The target is a bacterial transcriptional regulator of the ArsR family, and the sequence used may represent just one domain of it.

Target sequence: MTEQSSSYLLADLERLQRAADILKTVAHPARLAIINFLEAGEQAVAQICKALGAPQPSISHHLGLMKAKGILSSRRNGSQVFYAVANKNVIEVIHCVRMHGQDSESCTAGSAPE

The binder is a nanobody, with starting sequence: QVQLVESGGGSVQPGGSLRLSCVVSGYTSSVYEIGWFRQVPGKGLEWVSGIDLIEDATYYADSVKGRFTISQDNAKNTVYLQMNSLKPEDTAMYYCAAILIYSLPPLQYDYWGKGTQVTVSS

Structure prediction before any mutation:
């Protein structure tokens, strides 16, 4: 196995590890609810808390964790902090979950026809 | 059907301590967060503290930080609220409430206890 082949193998393992970490992170009811709310666009923290009916310390914890993992991004505008989905693949995961019990074709992008 | 039962309330003098308990029964594996709320007569509910039972993360309102500690004992399906350095302003009916994994809309406290009275007076 050449030096270059070993490098590609390690990169594939690293991508799998990152994907697993992202999936583990989004596998939480509060974080799925936040991502679902943010699907339509960025929102201020206060708006997220109001829409979900949850205390700000709990929401801020989840927002910070998802930002640290690269799932969300944030920006400051004055005294407000806005969050948006940075990793759009997690939106597709939610769409597949939401379509459970319906035609499964909507959840399988690029799959072979049956 | 999750059931929540609070206990441990009572009367104490300012500076005193109490420990509230919230015993969870029924579909306990479906509960992912327990919160403590309090209500002074004639005022709305105030969120006090919460614990994420999946990740063991704890949260506090600013008014109680450093004085109250929330914790869990999974073996007993019990969440505790240790209340130290109590003030007359902490006098209220204290309720525990649960968020379930399958709550709709999500993050709603769908199950509530009946409350336990905490009175702080000299």
């Amino acid at each position: 196995m050449t030096e270059q082949s070993s490098s590609y193998l390690l990169a594939d393992l690293e991508r799998l590890q990152r994907a697993a970490d992202i999936l583990k992170t989004v596998a939480h009811p509060a974080r799925l609810a936040i991502i679902n709310f943010l699907e339509a666009g960025e929102q201020a923290v206060a708006q997220i808390c109001k829409a979900l009916g949850a205390p700000q310390p709990s929401i801020s914890h989840h927002l910070g964790l998802m930002k640290a993992k690269g799932i969300l991004s944030s920006r400051r505008n004055g005294s407000q902090v806005f969050y948006a989905v940075a990793n759009k693949n997690v939106i597709e995961v939610i769409h597949c979950v939401r379509m459970h019990g319906q035609d499964s074709e909507s959840c399988t992008a690029g799959s072979a026809p049956e | 059907q999750v059931q929540l039962v609070e206990s441990g309330g009572g009367s104490v003098q300012p500076g005193g301590s109490l420990r509230l308990s919230c015993v969870v029964s029924g579909y306990t594996s479906s509960v992912y967060e327990i919160g403590w709320f309090r209500q002074v007569p004639g005022k709305g509910l105030e969120w006090v503290s919460g614990i994420d039972l999946i990740e063991d993360a704890t949260y506090y309102a600013d008014s109680v930080k450093g004085r109250f500690t929330i914790s869990q004992d999974n073996a007993k399906n019990t969440v505790y609220l240790q209340m130290n350095s109590l003030k007359p302003e902490d006098t209220a009916m204290y309720y525990c409430a649960a968020i379930l994994i399958y709550s709709l809309p999500p993050l709603q406290y769908d199950y509530w206890g009946k409350g336990t009275q905490v009175t702080v007076s000299s």

The target site comprises His28 and the helix that follows it, a stretch from Leu52 to Leu65 in which a short loop joins helical segments, and a helical patch around Ile94 and Arg98. Numbering runs sequentially along each chain, without an antibody scheme. All structures and binding changes here come from a computational model that scores predicted interfaces, not from measurements. Each variant is made from, and compared with, the best design so far, called the working design. The starting nanobody cannot be placed on the target with confidence.

The first variant, p.Ala57Thr + p.Leu104Phe, ranks better and becomes the working design. A pose now emerges, with Thr57 in the binder's CDR2 loop resting against target His61. Phe104 in CDR3 makes no consistent contact, and neither mutation can be credited alone.

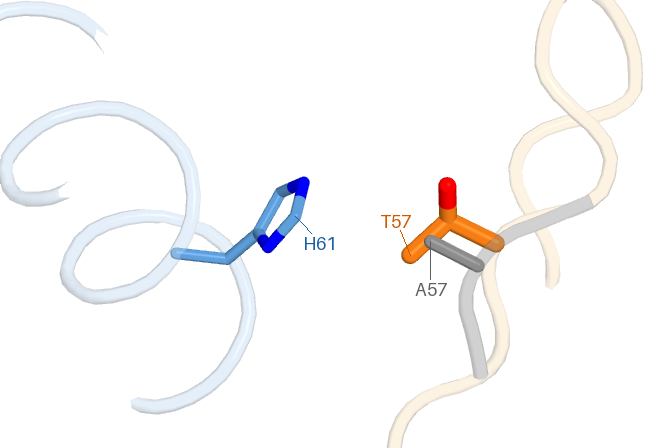
The p.Ala57Thr mutation beside target His61, with the old side chain gray, the new one orange and target residues blue. Each close-up shows one of several predicted models, with close polar atoms joined by dashes; the text goes by what most predictions agree on, which may be fewer bonds.

With p.Leu100Ala in CDR3, computed binding goes up, and the mutation is kept. Neither side chain holds a steady contact with the target. However, binder Pro105 and Pro106 now lie against target Leu52, and binder Leu107 forms a backbone-to-backbone hydrogen bond with it. The smaller side chain probably acts indirectly, letting the loop settle differently.

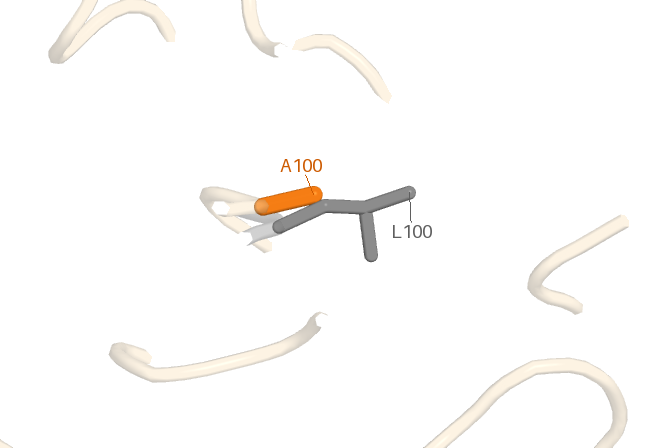
The p.Leu100Ala mutation, with no target residue near enough to draw.

The variant p.Ser29Asp + p.Glu55Asp + p.Pro105Arg is predicted to bind far more weakly and is discarded. In the working design, binder Glu55 touches target His28 and forms a salt bridge with Arg31, binder Pro105 meets target Leu52, and Ser29 in CDR1 has no regular partner. The variant has no reliable pose, so the responsible mutation cannot be identified.

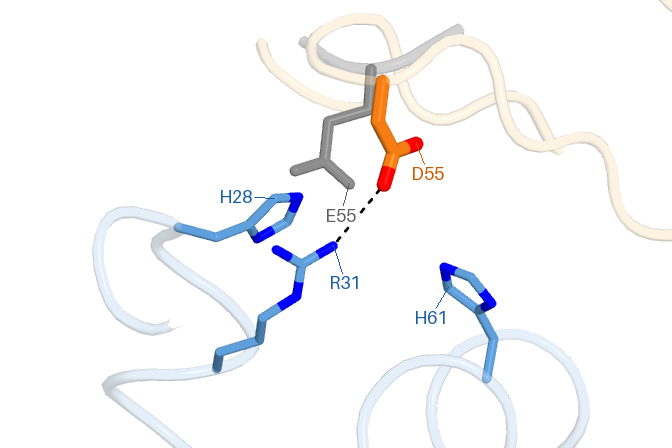
The p.Glu55Asp mutation near target His28, Arg31 and His61.

For p.Glu55Asp + p.Thr57Ala, predicted affinity is higher, and both mutations are carried forward. Binder Asp55 keeps the salt bridge to target Arg31 and trades contact with His28 for packing and a hydrogen bond with His61. The restored Ala57 still touches that histidine. The shorter acid seems well placed to serve both partners, although binder Ile54 and Tyr109 lose contact with target Pro29 and Pro55, respectively. Asp55 alone is thus unlikely to explain the preceding loss.

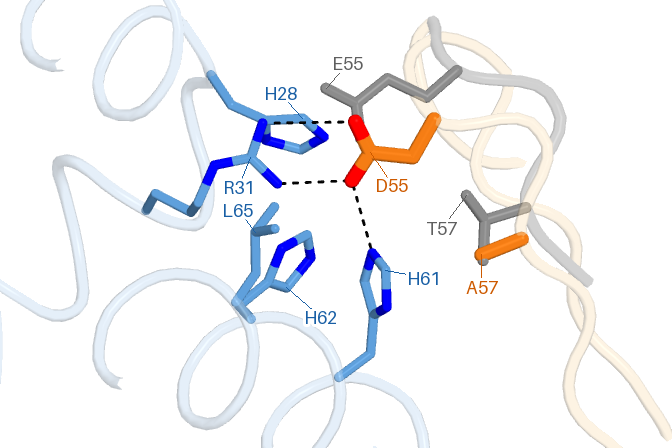
The p.Glu55Asp + p.Thr57Ala mutations near target His28, Arg31, His61, His62 and Leu65.

The pair p.Asp55Thr + p.Tyr59Thr ranks far worse and is dropped. No dependable pose remains. Threonine lacks the charge for a salt bridge to target Arg31, and it is much smaller than binder Tyr59, which spans target Pro57, Ser58 and His61. Either loss could matter.

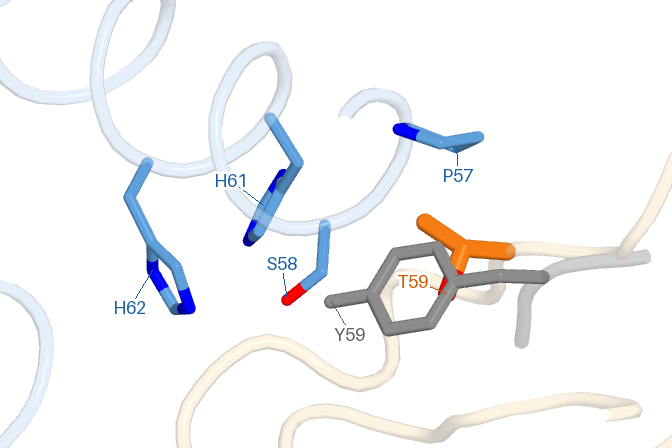
The p.Tyr59Thr mutation near target Pro57, Ser58, His61 and His62.

The CDR3 variant p.Ile101Pro + p.Ser103Phe + p.Asp110Ser is superior by the score and becomes the working design. Binder position 101 only grazes target Pro29 before and after, while positions 103 and 110 make no lasting contact. Elsewhere, binder Pro105 gains target Gly53, and binder Tyr109 regains target Pro55. A change in loop shape may be responsible, but the contacts single out no mutation.

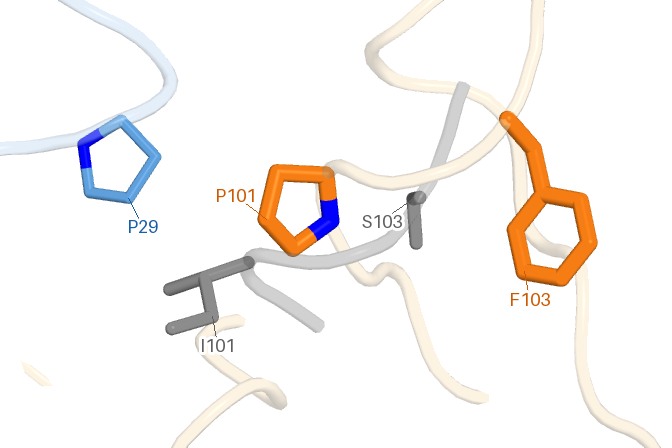
The p.Ile101Pro + p.Ser103Phe mutations, with target Pro29.

With p.Asp52Glu + p.Asp55Arg, computed binding goes down sharply, and the working design stands. Binder Asp52 hydrogen-bonds to target His28 and His62, an arrangement that a longer acid may not fit. Arginine at binder position 55 would bring a positive charge toward target Arg31. The model cannot place this variant confidently, so both explanations remain inferences.

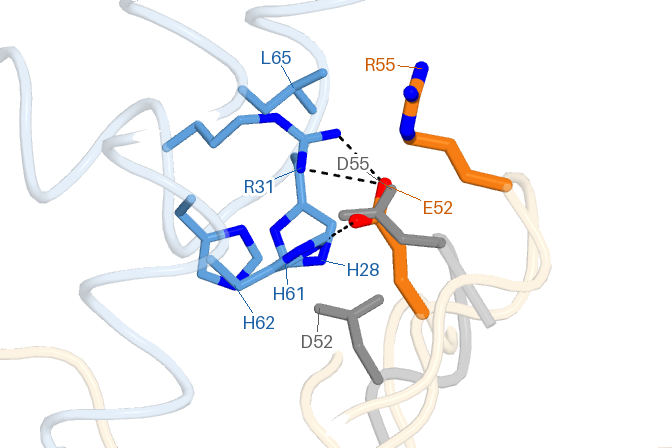
The p.Asp52Glu + p.Asp55Arg mutations near target His28, Arg31, His61, His62 and Leu65.

The variant p.Asp52Ser + p.Pro106Ile has a far lower predicted affinity and is set aside. Again the pose is uncertain. Serine is probably less able than a carboxylate to bridge the target's His28 and His62, while replacing binder Pro106, which lies against target Leu52, may reshape CDR3.

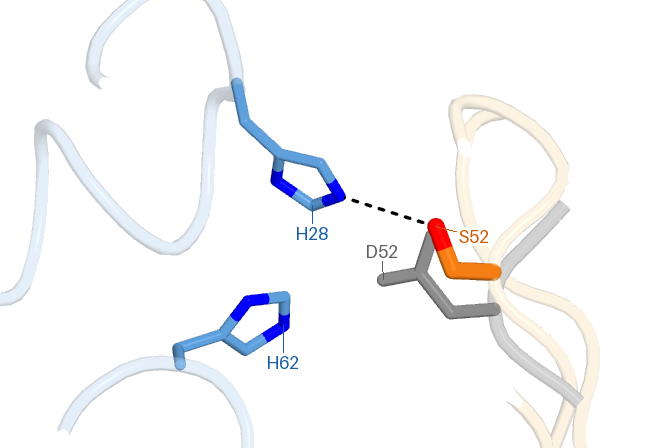
The p.Asp52Ser mutation beside target His28 and His62.

The single mutation p.Pro105Tyr leaves computed binding about the same and is not adopted. Tyrosine gives up the proline's contacts with target Leu52 and Gly53, and binder Leu107 loses target Ala54. Meanwhile, binder Phe104 reaches target Leu32 and Arg98. The gains and losses appear to cancel.

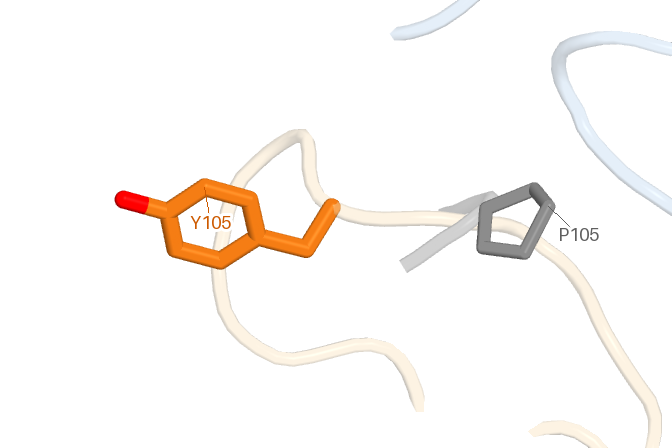
The p.Pro105Tyr mutation, with the old binder laid onto the new pose and no target residue near enough to draw.

The pair p.Tyr59Met + p.Tyr109Asn is far inferior by the score and is discarded. Binder Met59 still meets target Pro57 and Ser58 but misses His61, and binder Asn109 loses the tyrosine's contact with target Pro55. The pose shifts: binder Asp52 gains a salt bridge to target Arg31 but loses its hydrogen bond to His62, and binder Asp55 no longer lies against target His61. The broad aromatic rings may help hold the nanobody in register.

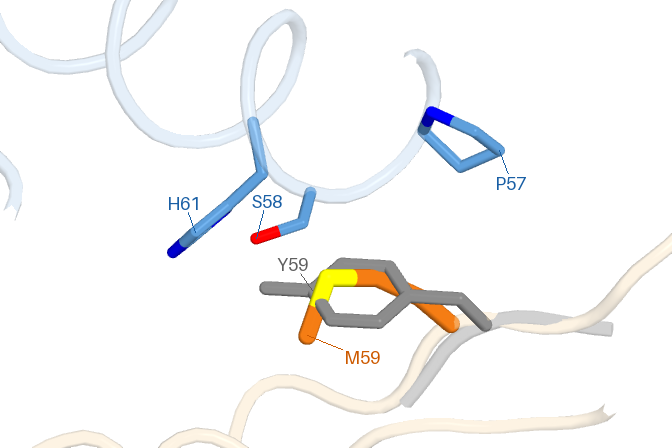
The p.Tyr59Met mutation near target Pro57, Ser58 and His61.

The variant p.Phe103Gln + p.Pro105Gly is predicted to bind more tightly and becomes the working design. Binder position 103 still has no steady partner, and Gly105 exchanges the proline's contacts for a slight brush with target Ala33. Binder Phe104 now settles against target Leu32, Asn36 and Ile94, while binder Pro106 and Leu107 lose target Leu52 and Ala54, respectively. Since Tyr105 also brought Phe104 into contact, removing the proline plausibly frees the ring to reach this patch. The improvement itself belongs to the pair.

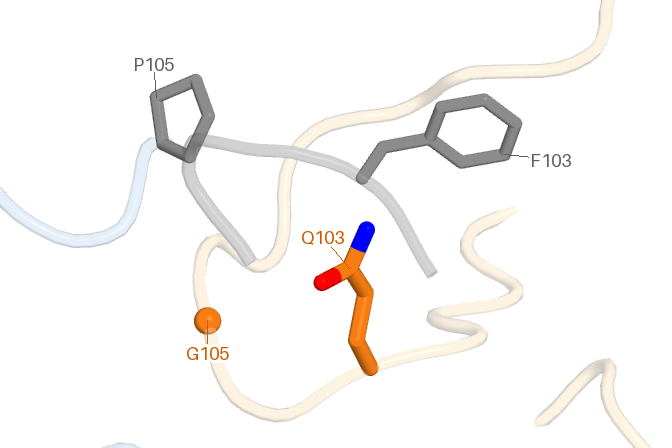
The p.Phe103Gln + p.Pro105Gly mutations, with the old binder laid onto the new pose and no target residue near enough to draw.

For p.Tyr59Gln + p.Pro101Val, predicted affinity is lower, and neither mutation is kept. Binder Val101 makes fuller contact with target Pro29, but binder Gln59 retains only target Pro57, losing Ser58 and His61. As with methionine, a flexible chain seems to cover this surface less well than the tyrosine ring.

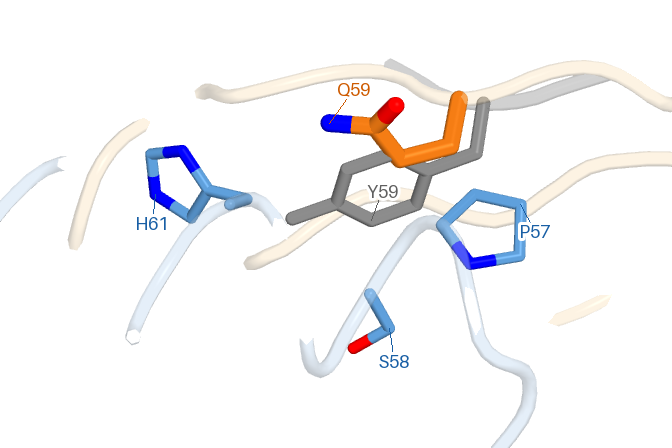
The p.Tyr59Gln mutation near target Pro57, Ser58 and His61.

The variant p.Asp55Glu + p.Ala57Leu ranks far worse, leaving the working design unchanged. Binder Glu55 keeps the salt bridge to target Arg31 but returns to His28, abandoning His61. Binder Leu57 still touches target His61 and Ile54 regains target Pro29, yet binder Asp52 loses its hydrogen bond to target His62. The larger side chains may crowd this polar network, and the salt bridge alone appears insufficient.

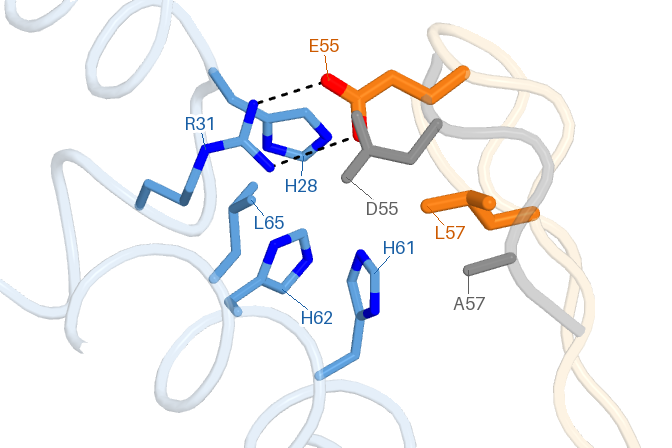
The p.Asp55Glu + p.Ala57Leu mutations near target His28, Arg31, His61, His62 and Leu65.

With p.Tyr32Gln + p.Leu107Val, computed binding goes down steeply, and the variant is dropped. It has no trustworthy pose. Binder Tyr32 in CDR1 covers target His28, Pro29 and Ala30, while binder Leu107 nestles among target Ala30, Ala33 and Leu52. Glutamine lacks the ring, and the shorter valine may underfill that nonpolar space.

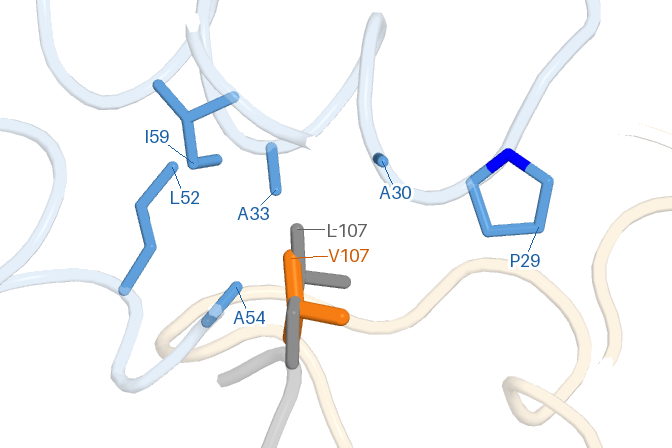
The p.Leu107Val mutation near target Pro29, Ala30, Ala33, Leu52, Ala54 and Ile59.

The pair p.Tyr32Met + p.Pro101Phe is inferior by the score and is not retained. Binder Met32 keeps target His28 and Ala30 but loses Pro29, which binder Phe101 and Ile54 now contact instead. As with Val101, added contact at target Pro29 does not compensate in a variant that also gives up a tyrosine.

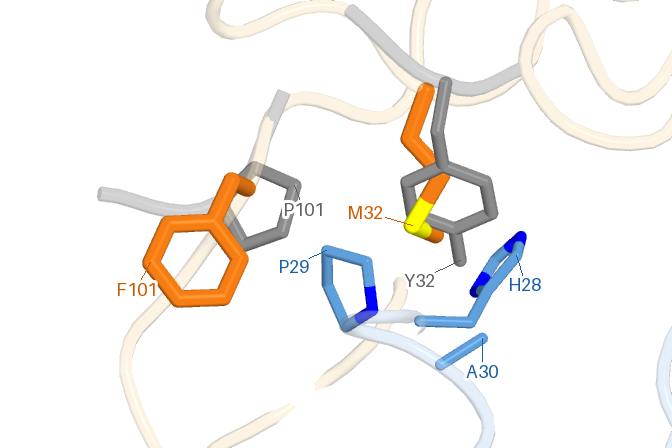
The p.Tyr32Met + p.Pro101Phe mutations near target His28, Pro29 and Ala30.

The variant p.Phe104Tyr + p.Leu107His is predicted to bind far more weakly and is discarded. The model finds no convincing placement. Binder Phe104 lies among target Leu32, Asn36, Ile94 and Arg98, where an added hydroxyl may not fit, and histidine would put a polar ring into the nonpolar space of binder Leu107. The two effects cannot be separated.

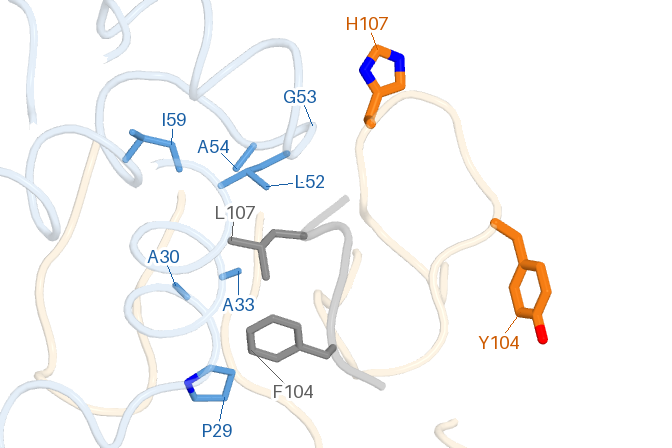
The p.Phe104Tyr + p.Leu107His variant laid onto the earlier design's pose, near target Ala30, Ala33, Leu52 and neighboring residues.

The best design overall is the working design reached with p.Phe103Gln + p.Pro105Gly. It ranks far better than the start and has a confidently predicted interface. Its net changes are p.Glu55Asp + p.Leu100Ala + p.Ile101Pro + p.Ser103Gln + p.Leu104Phe + p.Pro105Gly + p.Asp110Ser.

Final sequence: QVQLVESGGGSVQPGGSLRLSCVVSGYTSSVYEIGWFRQVPGKGLEWVSGIDLIDDATYYADSVKGRFTISQDNAKNTVYLQMNSLKPEDTAMYYCAAIAPYQFGPLQYSYWGKGTQVTVSS

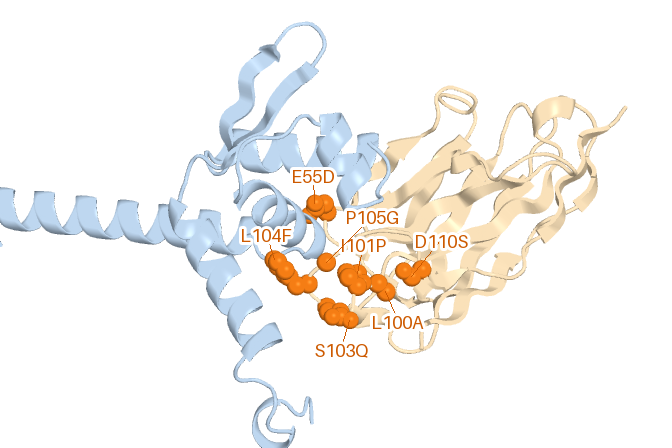
The whole final complex, with the target pale blue, the binder pale orange and side chains that differ from the start as orange spheres.

For this target, the predictions favor short acids in the binder's CDR2: Asp52 between target His28 and His62, and Asp55 between target Arg31 and His61, with a small residue at binder position 57. They favor binder tyrosines at 32, over target His28 to Ala30; at 59, over target Pro57, Ser58 and His61; and at 109, against target Pro55. Binder Glu33 adds a hydrogen bond to target Ser58, and framework Trp47 meets target Pro55 and Pro57, though neither was varied.

In CDR3, the predictions favor nonpolar anchors: Phe104 at the target's Leu32 and Ile94 patch, and Leu107 beside target Ala30, Ala33 and Leu52. Ala100 and Gly105 appear to help position them. Because most mutations came in groups, the cautions are provisional: avoid lengthening or neutralizing the aspartates, facing target Arg31 with a positive charge, replacing the tyrosine rings, or making the CDR3 anchors smaller or more polar.